The target was a DUF3783 domain-containing protein from Deferribacter, possibly a single domain of the full protein.

Target sequence: MRTTKILVCGMGEIEFGALCKMCEKEKFDEPVIVFEGHKDLLVKDLLKFQPDVENKKATKERMILFNDMPQQEIIRFIETYKKYGFPKPLFCVVTEHNVEWSIEYLLSHLVKEREEVERYHRMRQKR

Its site combined a hydrophobic patch, formed by strands and an adjoining helix, with nearby loops and a highly charged C-terminal helix. The binder was a three-helix minibinder of 64 residues.

Starting binder sequence: MEEPEPYYTPEEVRRVFRSVYAWVRSLGMEELFDEMEEIRRRTRNPHASVRLFYQLILDRLWDE

Here is the predicted structure of the unmutated complex.
Amino acid sequence: MRTTKILVCGMGEIEFGALCKMCEKEKFDEPVIVFEGHKDLLVKDLLKFQPDVENKKATKERMILFNDMPQQEIIRFIETYKKYGFPKPLFCVVTEHNVEWSIEYLLSHLVKEREEVERYHRMRQKR
Amino acid sequence: MEEPEPYYTPEEVRRVFRSVYAWVRSLGMEELFDEMEEIRRRTRNPHASVRLFYQLILDRLWDE
Repeated sequence: MRTTKILVCGMGEIEFGALCKMCEKEKFDEPVIVFEGHKDLLVKDLLKFQPDVENKKATKERMILFNDMPQQEIIRFIETYKKYGFPKPLFCVVTEHNVEWSIEYLLSHLVKEREEVERYHRMRQKR
Repeated sequence: MEEPEPYYTPEEVRRVFRSVYAWVRSLGMEELFDEMEEIRRRTRNPHASVRLFYQLILDRLWDE
């Protein structure tokens, strides 16, 4: 049974359909969308199976999560994704640590950590 | 649903950092090492550091 290699948050169904077409054409694994209704589920469970949910609204944050994917394929994905004109997402790689987290918990940490580092960077550069 | 941070072993931390630093080196992005070391000094959680390292690397690739 195959485990998902690409989880996506923060896309509507039309935009996700375009991403699926990109992945098919460019020979990436089929991505799996995560909706608001999935936010309390664990990354490890969603990598194996996406249950049907009633709330199919996009999450607030756009994220692309890579799982068990060679470094060269991650690079190729990012270059291709950008060329197709998709908006910049938060990028994340599955680890033995974060795979145990819910999607909501993961997203909240990524946003908070990134904002703190970016704020620090801007303050030091603006002197 | 609250989940505490998992226990970190020193060996696990070294392995993860080694893998990420090797990736940066293989990409020819050694200029990132200074920023990565600053992140390590500021961030107490090594797994949080790794998450930021991945964001940093992939964002640099985006900015091509």

All structures and outcomes described here were computed, and none of the predicted effects on binding was tested by experiment.

In the starting model, the binder's third helix made most of the interface. Its L58 sat against target F66, I74, I78 and F91, its W62 lay near target Y81 and K88, and its R51 and L52 faced the target's C-terminal helix. The first binder helix reached target Q71 and I75, and the second reached target Y120 and H121. Every mutation was in the binder, and each trial was built on the running best and compared with it.

Trial 1 was E5K, a charge reversal in the N-terminal loop, where E5 only grazed target H97. The variant ranked about the same and was not kept. K5 found no lasting partner on the target, so the charge at this position probably mattered little.

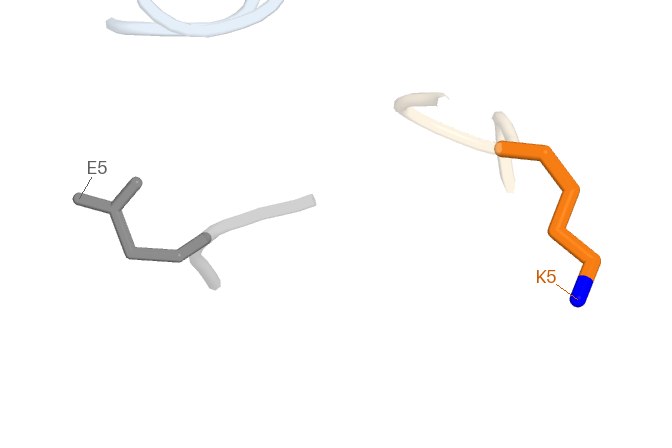
E5K with the old binder laid onto the new pose, the old side chain gray and the new one orange; target residues, blue in close-ups, are too distant to appear. Throughout, dashed lines are the polar contacts of just the one model drawn; the text counts only contacts that most of the models share.

Trial 2 was E3G/L52D. Loop residue E3 had no stable contact, while L52 in the third helix rested against target E113 and V117. The pair ranked lower and was dropped. The binder could not be placed reliably on the target, leaving no new contacts to inspect. A plausible cause was that aspartate removed a hydrophobic contact and put a negative charge beside target E113, although the glycine was not tested separately.

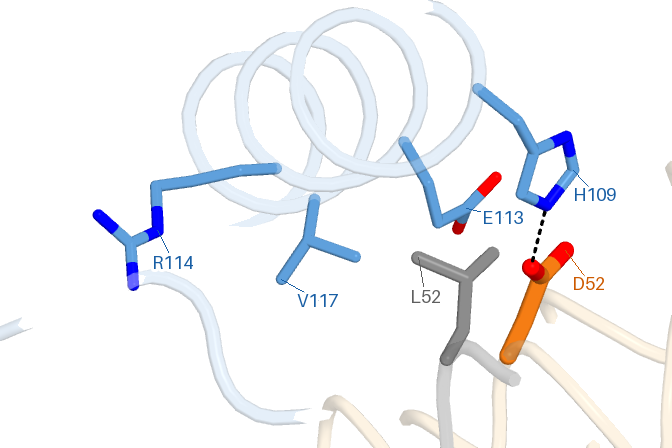
L52D with target H109, E113, R114 and V117.

Trial 3 made the single mutation W62F at the end of the third helix. The tryptophan touched target Y81, K82, P87, K88 and F91 and had a backbone hydrogen bond to K82. This design ranked higher and became the running best. F62 kept the hydrogen bond and most of those neighbors, exchanging target P87 for I78. Binder L61 also met I78, and binder D63 formed a salt bridge with target K88, while binder E35 lost its hold on target H121. The smaller ring seemed to let the helix end settle closer to the hydrophobic patch.

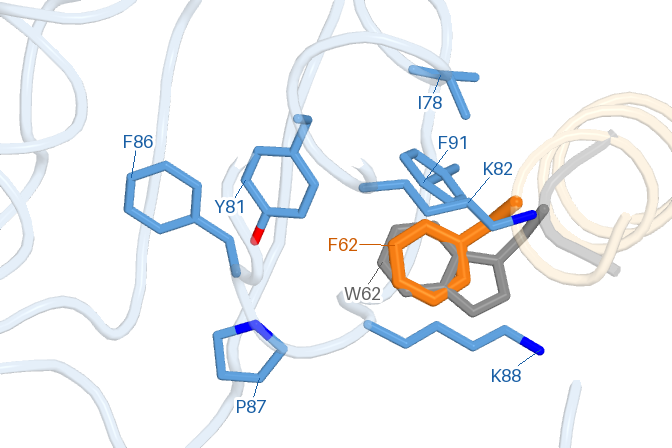
W62F among target I78, Y81, K82, P87, K88 and F91.

Trial 4 introduced A48R early in the third helix, where alanine had only glancing contact with target E113. The ranking was essentially unchanged, and the running best stayed as it was. R48 formed a salt bridge with target E116, and binder E35 regained its hydrogen bond to target H121. Surface ion pairs often repay little more than the cost of shedding water, which may explain the lack of a gain.

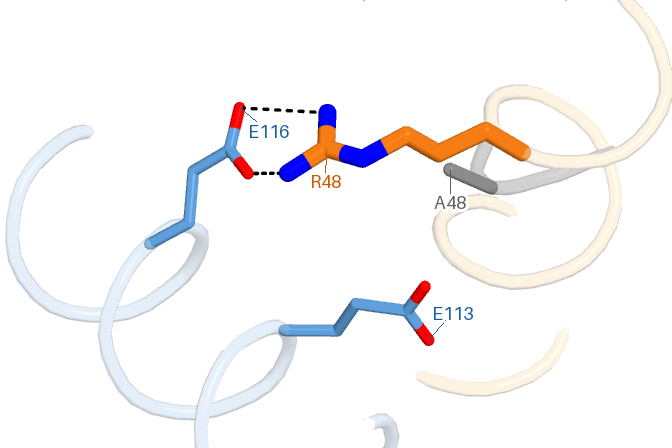
A48R beside target E113 and E116.

Trial 5 combined E3I/E35Q/R51K. E3 lay just within reach of target W101, and E35 in the second helix brushed target V117 and H121. R51 lay against target W101 and formed a salt bridge with E113. The combination ranked far lower and was discarded. I3 touched target Y105, and Q35 met target R124 and hydrogen-bonded to the backbone of Y120. K51 stayed on target W101 and bonded to H109, but the salt bridge was gone. That loss was a likely contributor, though the three mutations could not be separated.

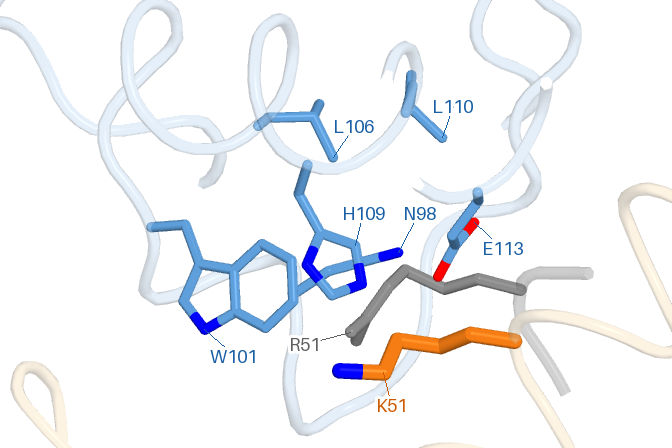
R51K with target W101, H109, L110 and E113.

Trial 6, Q55I/F62L, changed two third-helix residues. Q55 hydrogen-bonded to target R114, and F62 filled the pocket between target I78, Y81, K82, K88 and F91. The result ranked far below the running best and was set aside. No dependable bound arrangement emerged. An isoleucine side chain cannot form hydrogen bonds, and leucine lacks a broad aromatic face, so either change could have been responsible.

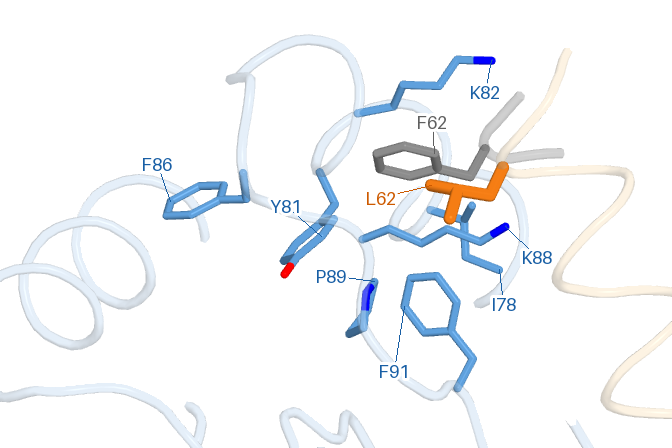
F62L with target I78, Y81, K82, K88 and F91.

Trial 7 put one mutation in each helix, W23M/E38D/A48R. W23 leaned on target Q71 and I74, E38 had no persistent partner, and A48 skimmed target E113. The variant ranked higher, and all three mutations were carried forward. M23 touched target Q71 and I75, while D38 and R48 formed salt bridges with target R124 and E116, respectively. Binder S19 and Q55 gained hydrogen bonds to target Q71 and the L110 backbone. Since A48R alone had made no clear difference, the benefit probably involved the flexible methionine, the new aspartate or the combination.

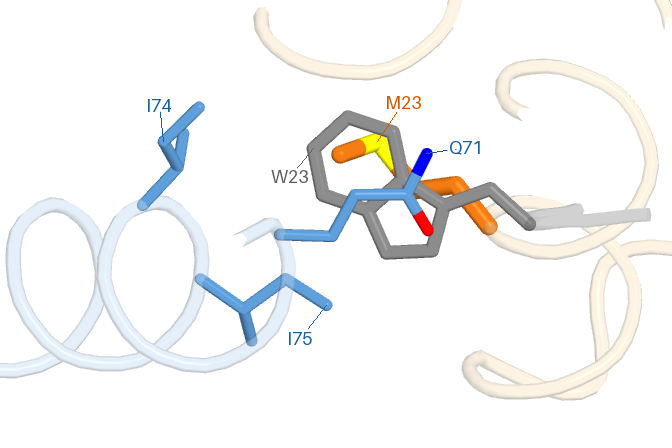
W23M next to target Q71, I74 and I75.

Trial 8 was R51T/F62D, replacing the arginine that engaged target W101 and E113 and the ring that sat between target I78, Y81 and F91. It ranked far lower and was not kept. The modeled complex was too uncertain to assign contacts. Threonine could not have supplied the salt bridge, and aspartate would have brought charge into a largely nonpolar pocket, so both ends of the third helix may have lost their footing.

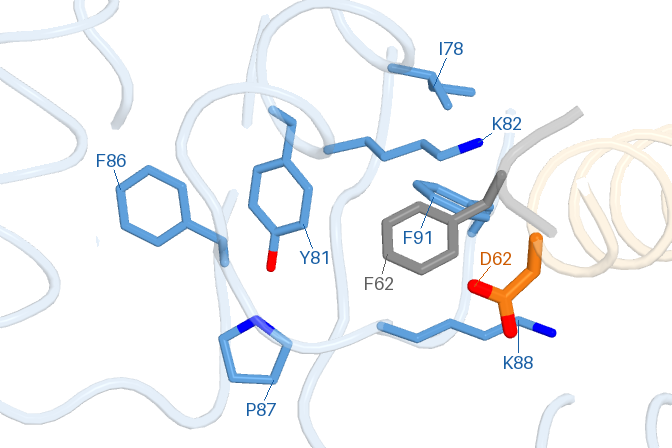
F62D, with the variant laid onto the earlier design's pose, among target I78, Y81, K82, K88 and F91.

Trial 9 tested E2P/D59S. E2 in the N-terminal loop made no regular contact, whereas D59 in the third helix touched target K88 and paired with R114. The design ranked higher and took over as the running best. P2 remained free of the target, S59 hydrogen-bonded to target K88, and binder L58 recovered a contact with target F66 that had lapsed in trial 7. A small, neutral side chain may have seated the helix better despite the lost salt bridge, but an indirect effect of the proline remained possible.

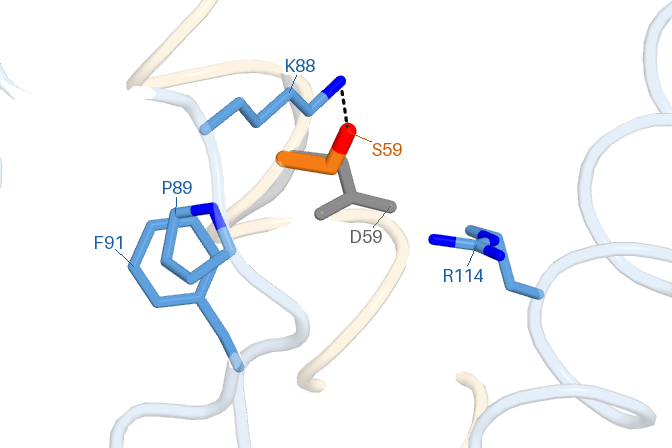
D59S with target K88, P89, F91 and R114.

In trial 10, the mutations were E35I/L58F. E35 now lay against target R124, and L58 nestled among target F66, I74, I78 and F91. The variant ranked roughly level with the running best, which was retained. I35 touched target Y120 and R124, and F58 exchanged target F66 for V93. Elsewhere, contacts with target H121 appeared and binder D38 lost its salt bridge. The patch apparently had room for phenylalanine, with gains and losses about cancelling.

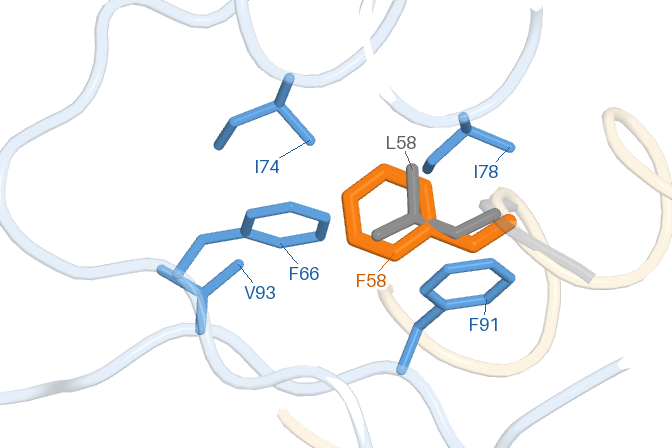
L58F with target F66, I74, I78, F91 and V93.

Trial 11, D38P/R51E, altered two residues in salt bridges, D38 with target R124 and R51 with target E113. It ranked lower and was dropped. P38 scarcely reached target Y120. E51 hydrogen-bonded to target N98 and touched W101, H109 and L110, but sat close to the like charge of E113. The binder's N-terminal region gained contacts, while its H47 and R48 lost theirs with target H97 and E116. Charge repulsion and a proline within the second helix were both reasonable explanations.

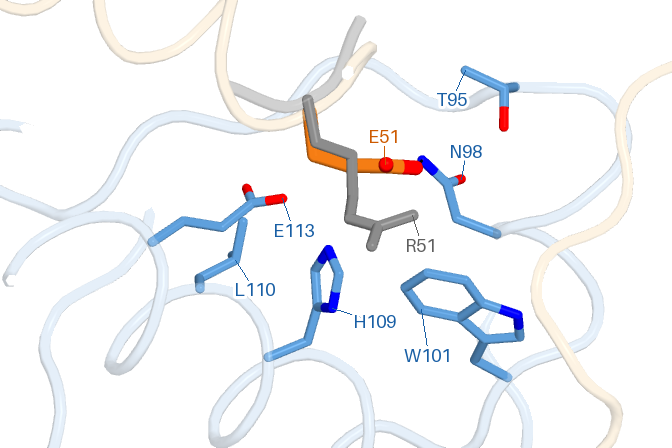
R51E with target N98, W101, H109, L110 and E113.

Trial 12 made M23G/S26D in the first helix, where M23 touched target Q71 and S26 lay at the fringe of target Q72 and I75. This pair ranked far lower and was discarded. No binding position could be trusted. Glycine removes the side chain and tends to destabilize helices, and aspartate is a poor neighbor for an isoleucine such as target I75, so both may have contributed.

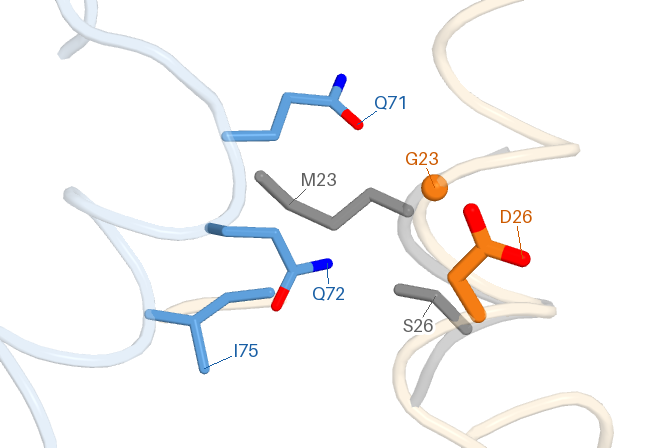
M23G/S26D, with the variant laid onto the earlier design's pose, near target Q71, Q72 and I75.

Trial 13 was D34Q/L58W. D34 in the second helix made only marginal contact with target R124, and L58 occupied the hydrophobic patch. The ranking fell far below that of the running best, and neither mutation was kept. Q34 lay against target R124. W58 retained target I74, I78 and F91 and reached C92 and V93, but lost F66. Phenylalanine had lost that same contact without an evident penalty, so the greater bulk of tryptophan or the removal of D34 was a likelier cause.

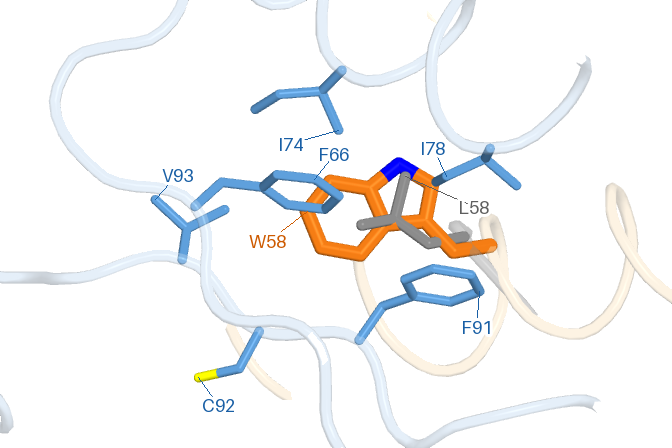
L58W with target F66, I74, I78, F91, C92 and V93.

Trial 14 tested E35R/R51K, at positions that had touched target R124 and target W101 and E113, respectively. The design ranked far lower and was set aside. R35 moved to target H121. K51 touched target W101, H109 and E113 without forming a salt bridge, and binder L56 and L58 lost contact with target V117 and F66. Together with trial 5, this suggested that lysine could not replace arginine's longer reach and flat guanidinium group. Both trials, however, also removed the acid at binder position 35.

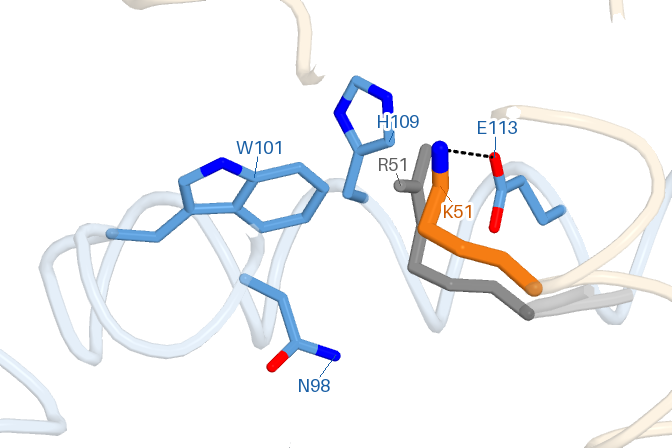
R51K with target N98, W101, H109 and E113.

Trial 15 combined D34E/L52F/E64L. D34 grazed target R124, L52 rested on target E113 and V117, and the terminal E64 had a backbone hydrogen bond to target K82. The three together ranked far lower and were not carried forward. E34 had no settled contact, L64 kept the backbone bond, and F52 shifted from target E113 to E116 while holding V117. Binder R42, H47 and L56 each lost an interaction. A rigid ring may have wedged the helices apart, though the other mutations could have shared the blame.

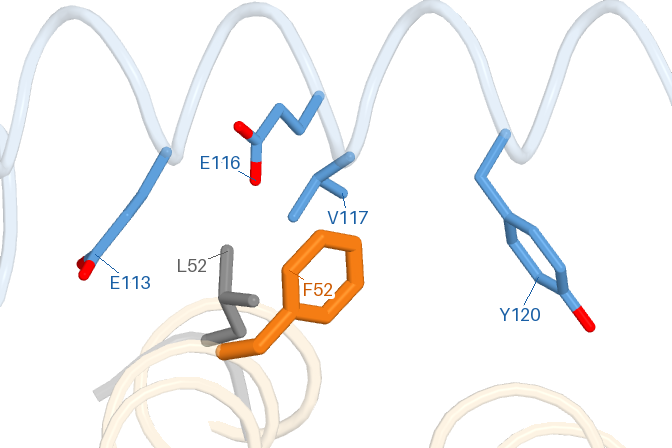
L52F with target E113, E116, V117 and Y120.

Trial 16, D34N/F62Y, neutralized the aspartate near target R124 and added a hydroxyl to the ring lying against target I78, Y81 and F91. It ranked far lower, leaving the running best in place. N34 made no consistent contact. Y62 hydrogen-bonded to the backbone of target F86 and K88 and, like the original tryptophan, touched P87 instead of I78. The hydroxyl may have drawn the ring toward the loop and off the hydrophobic patch. The loss of D34, shared with trials 13 and 15, was another candidate, although its sparse contacts offered no explanation.

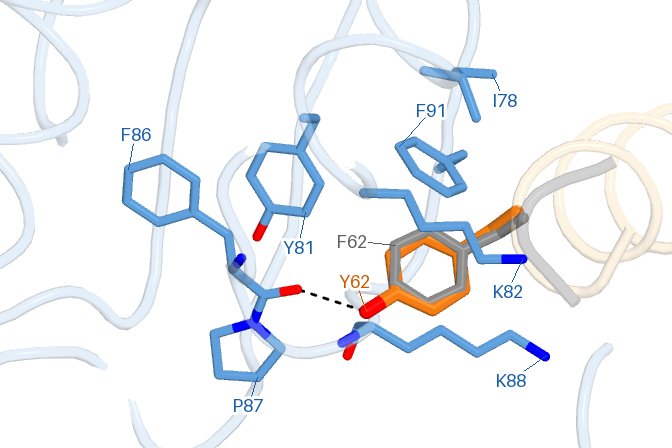
F62Y with target I78, Y81, F86, P87, K88 and F91.

Trial 17 was R18E/L52M. R18 in the first helix had no sustained contact with the target, and L52 still lay on target E113 and V117. The variant ranked higher and became the running best. E18 also stayed clear of the target. M52 kept leucine's neighbors and extended to target E116 and Y120, and binder R48 gained contact with E113. Methionine's flexible, unbranched chain probably followed the helix surface better than aspartate, leucine or phenylalanine, but a contribution from the charge reversal could not be excluded.

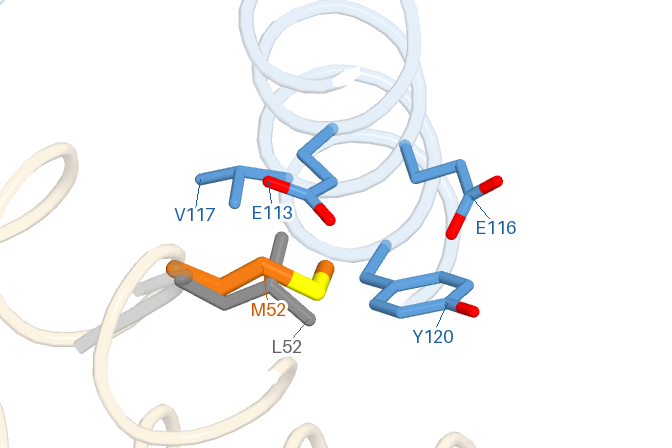
L52M with target E113, E116, V117 and Y120.

Trial 18 made P6G/E35I. Loop residue P6 rested against target H97, while E35 touched target H121 and R124 and hydrogen-bonded to the histidine. The ranking hardly moved, and the mutations were not adopted. G6 only brushed target H97, and I35 kept both neighbors without the hydrogen bond. Neither the proline contact nor that bond appeared essential.

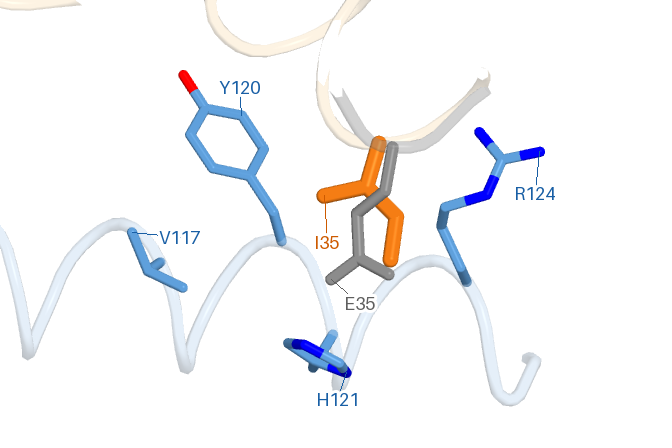
E35I with target V117, Y120, H121 and R124.

The overall best was the design from trial 17, carrying E2P/R18E/W23M/E38D/A48R/L52M/D59S/W62F. It ranked far higher than the starting design, and its interface was predicted with confidence.

Final binder sequence: MPEPEPYYTPEEVRRVFESVYAMVRSLGMEELFDEMEDIRRRTRNPHRSVRMFYQLILSRLFDE

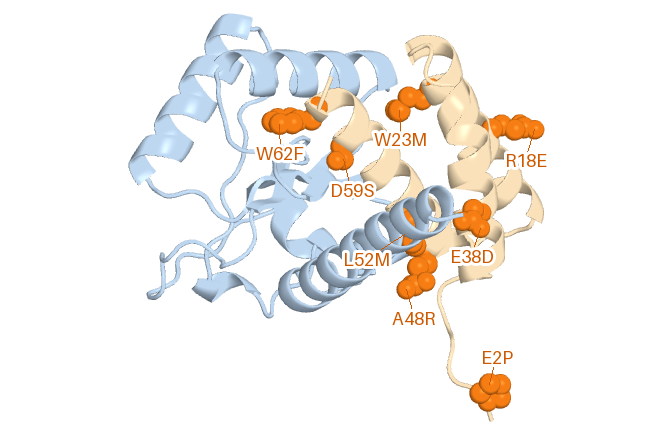
The whole final complex, with the target pale blue, the binder pale orange and the side chains that differ from the start as orange spheres.

The predictions favored a binder whose third helix carried the interface with hydrophobic side chains of moderate size. The clearest preference, and the only gain isolated by a single mutation, was phenylalanine over tryptophan at binder position 62, against target I78, Y81 and F91. Position 58 suited leucine and appeared to tolerate phenylalanine, and position 52 suited methionine stretched along target E113 to Y120. Around this core, the favored designs kept R51 between target W101 and E113, Q55 as a hydrogen-bonding partner near target L110 and R114, and a small polar S59 beside target K88. M23 supported the first helix against target Q71, while R48 paired with target E116 but brought no gain alone.

The changes to avoid were inferred from combined mutations and were therefore less certain. The predictions disfavored designs with leucine, aspartate or tyrosine at binder position 62, tryptophan at 58, isoleucine at 55, aspartate or phenylalanine at 52, and lysine, threonine or glutamate at 51. The same held for designs that put glycine at 23, aspartate at 26 or proline at 38, or that replaced D34. Overall, they favored intact helices, closely fitting nonpolar side chains and an arginine at position 51 facing target E113.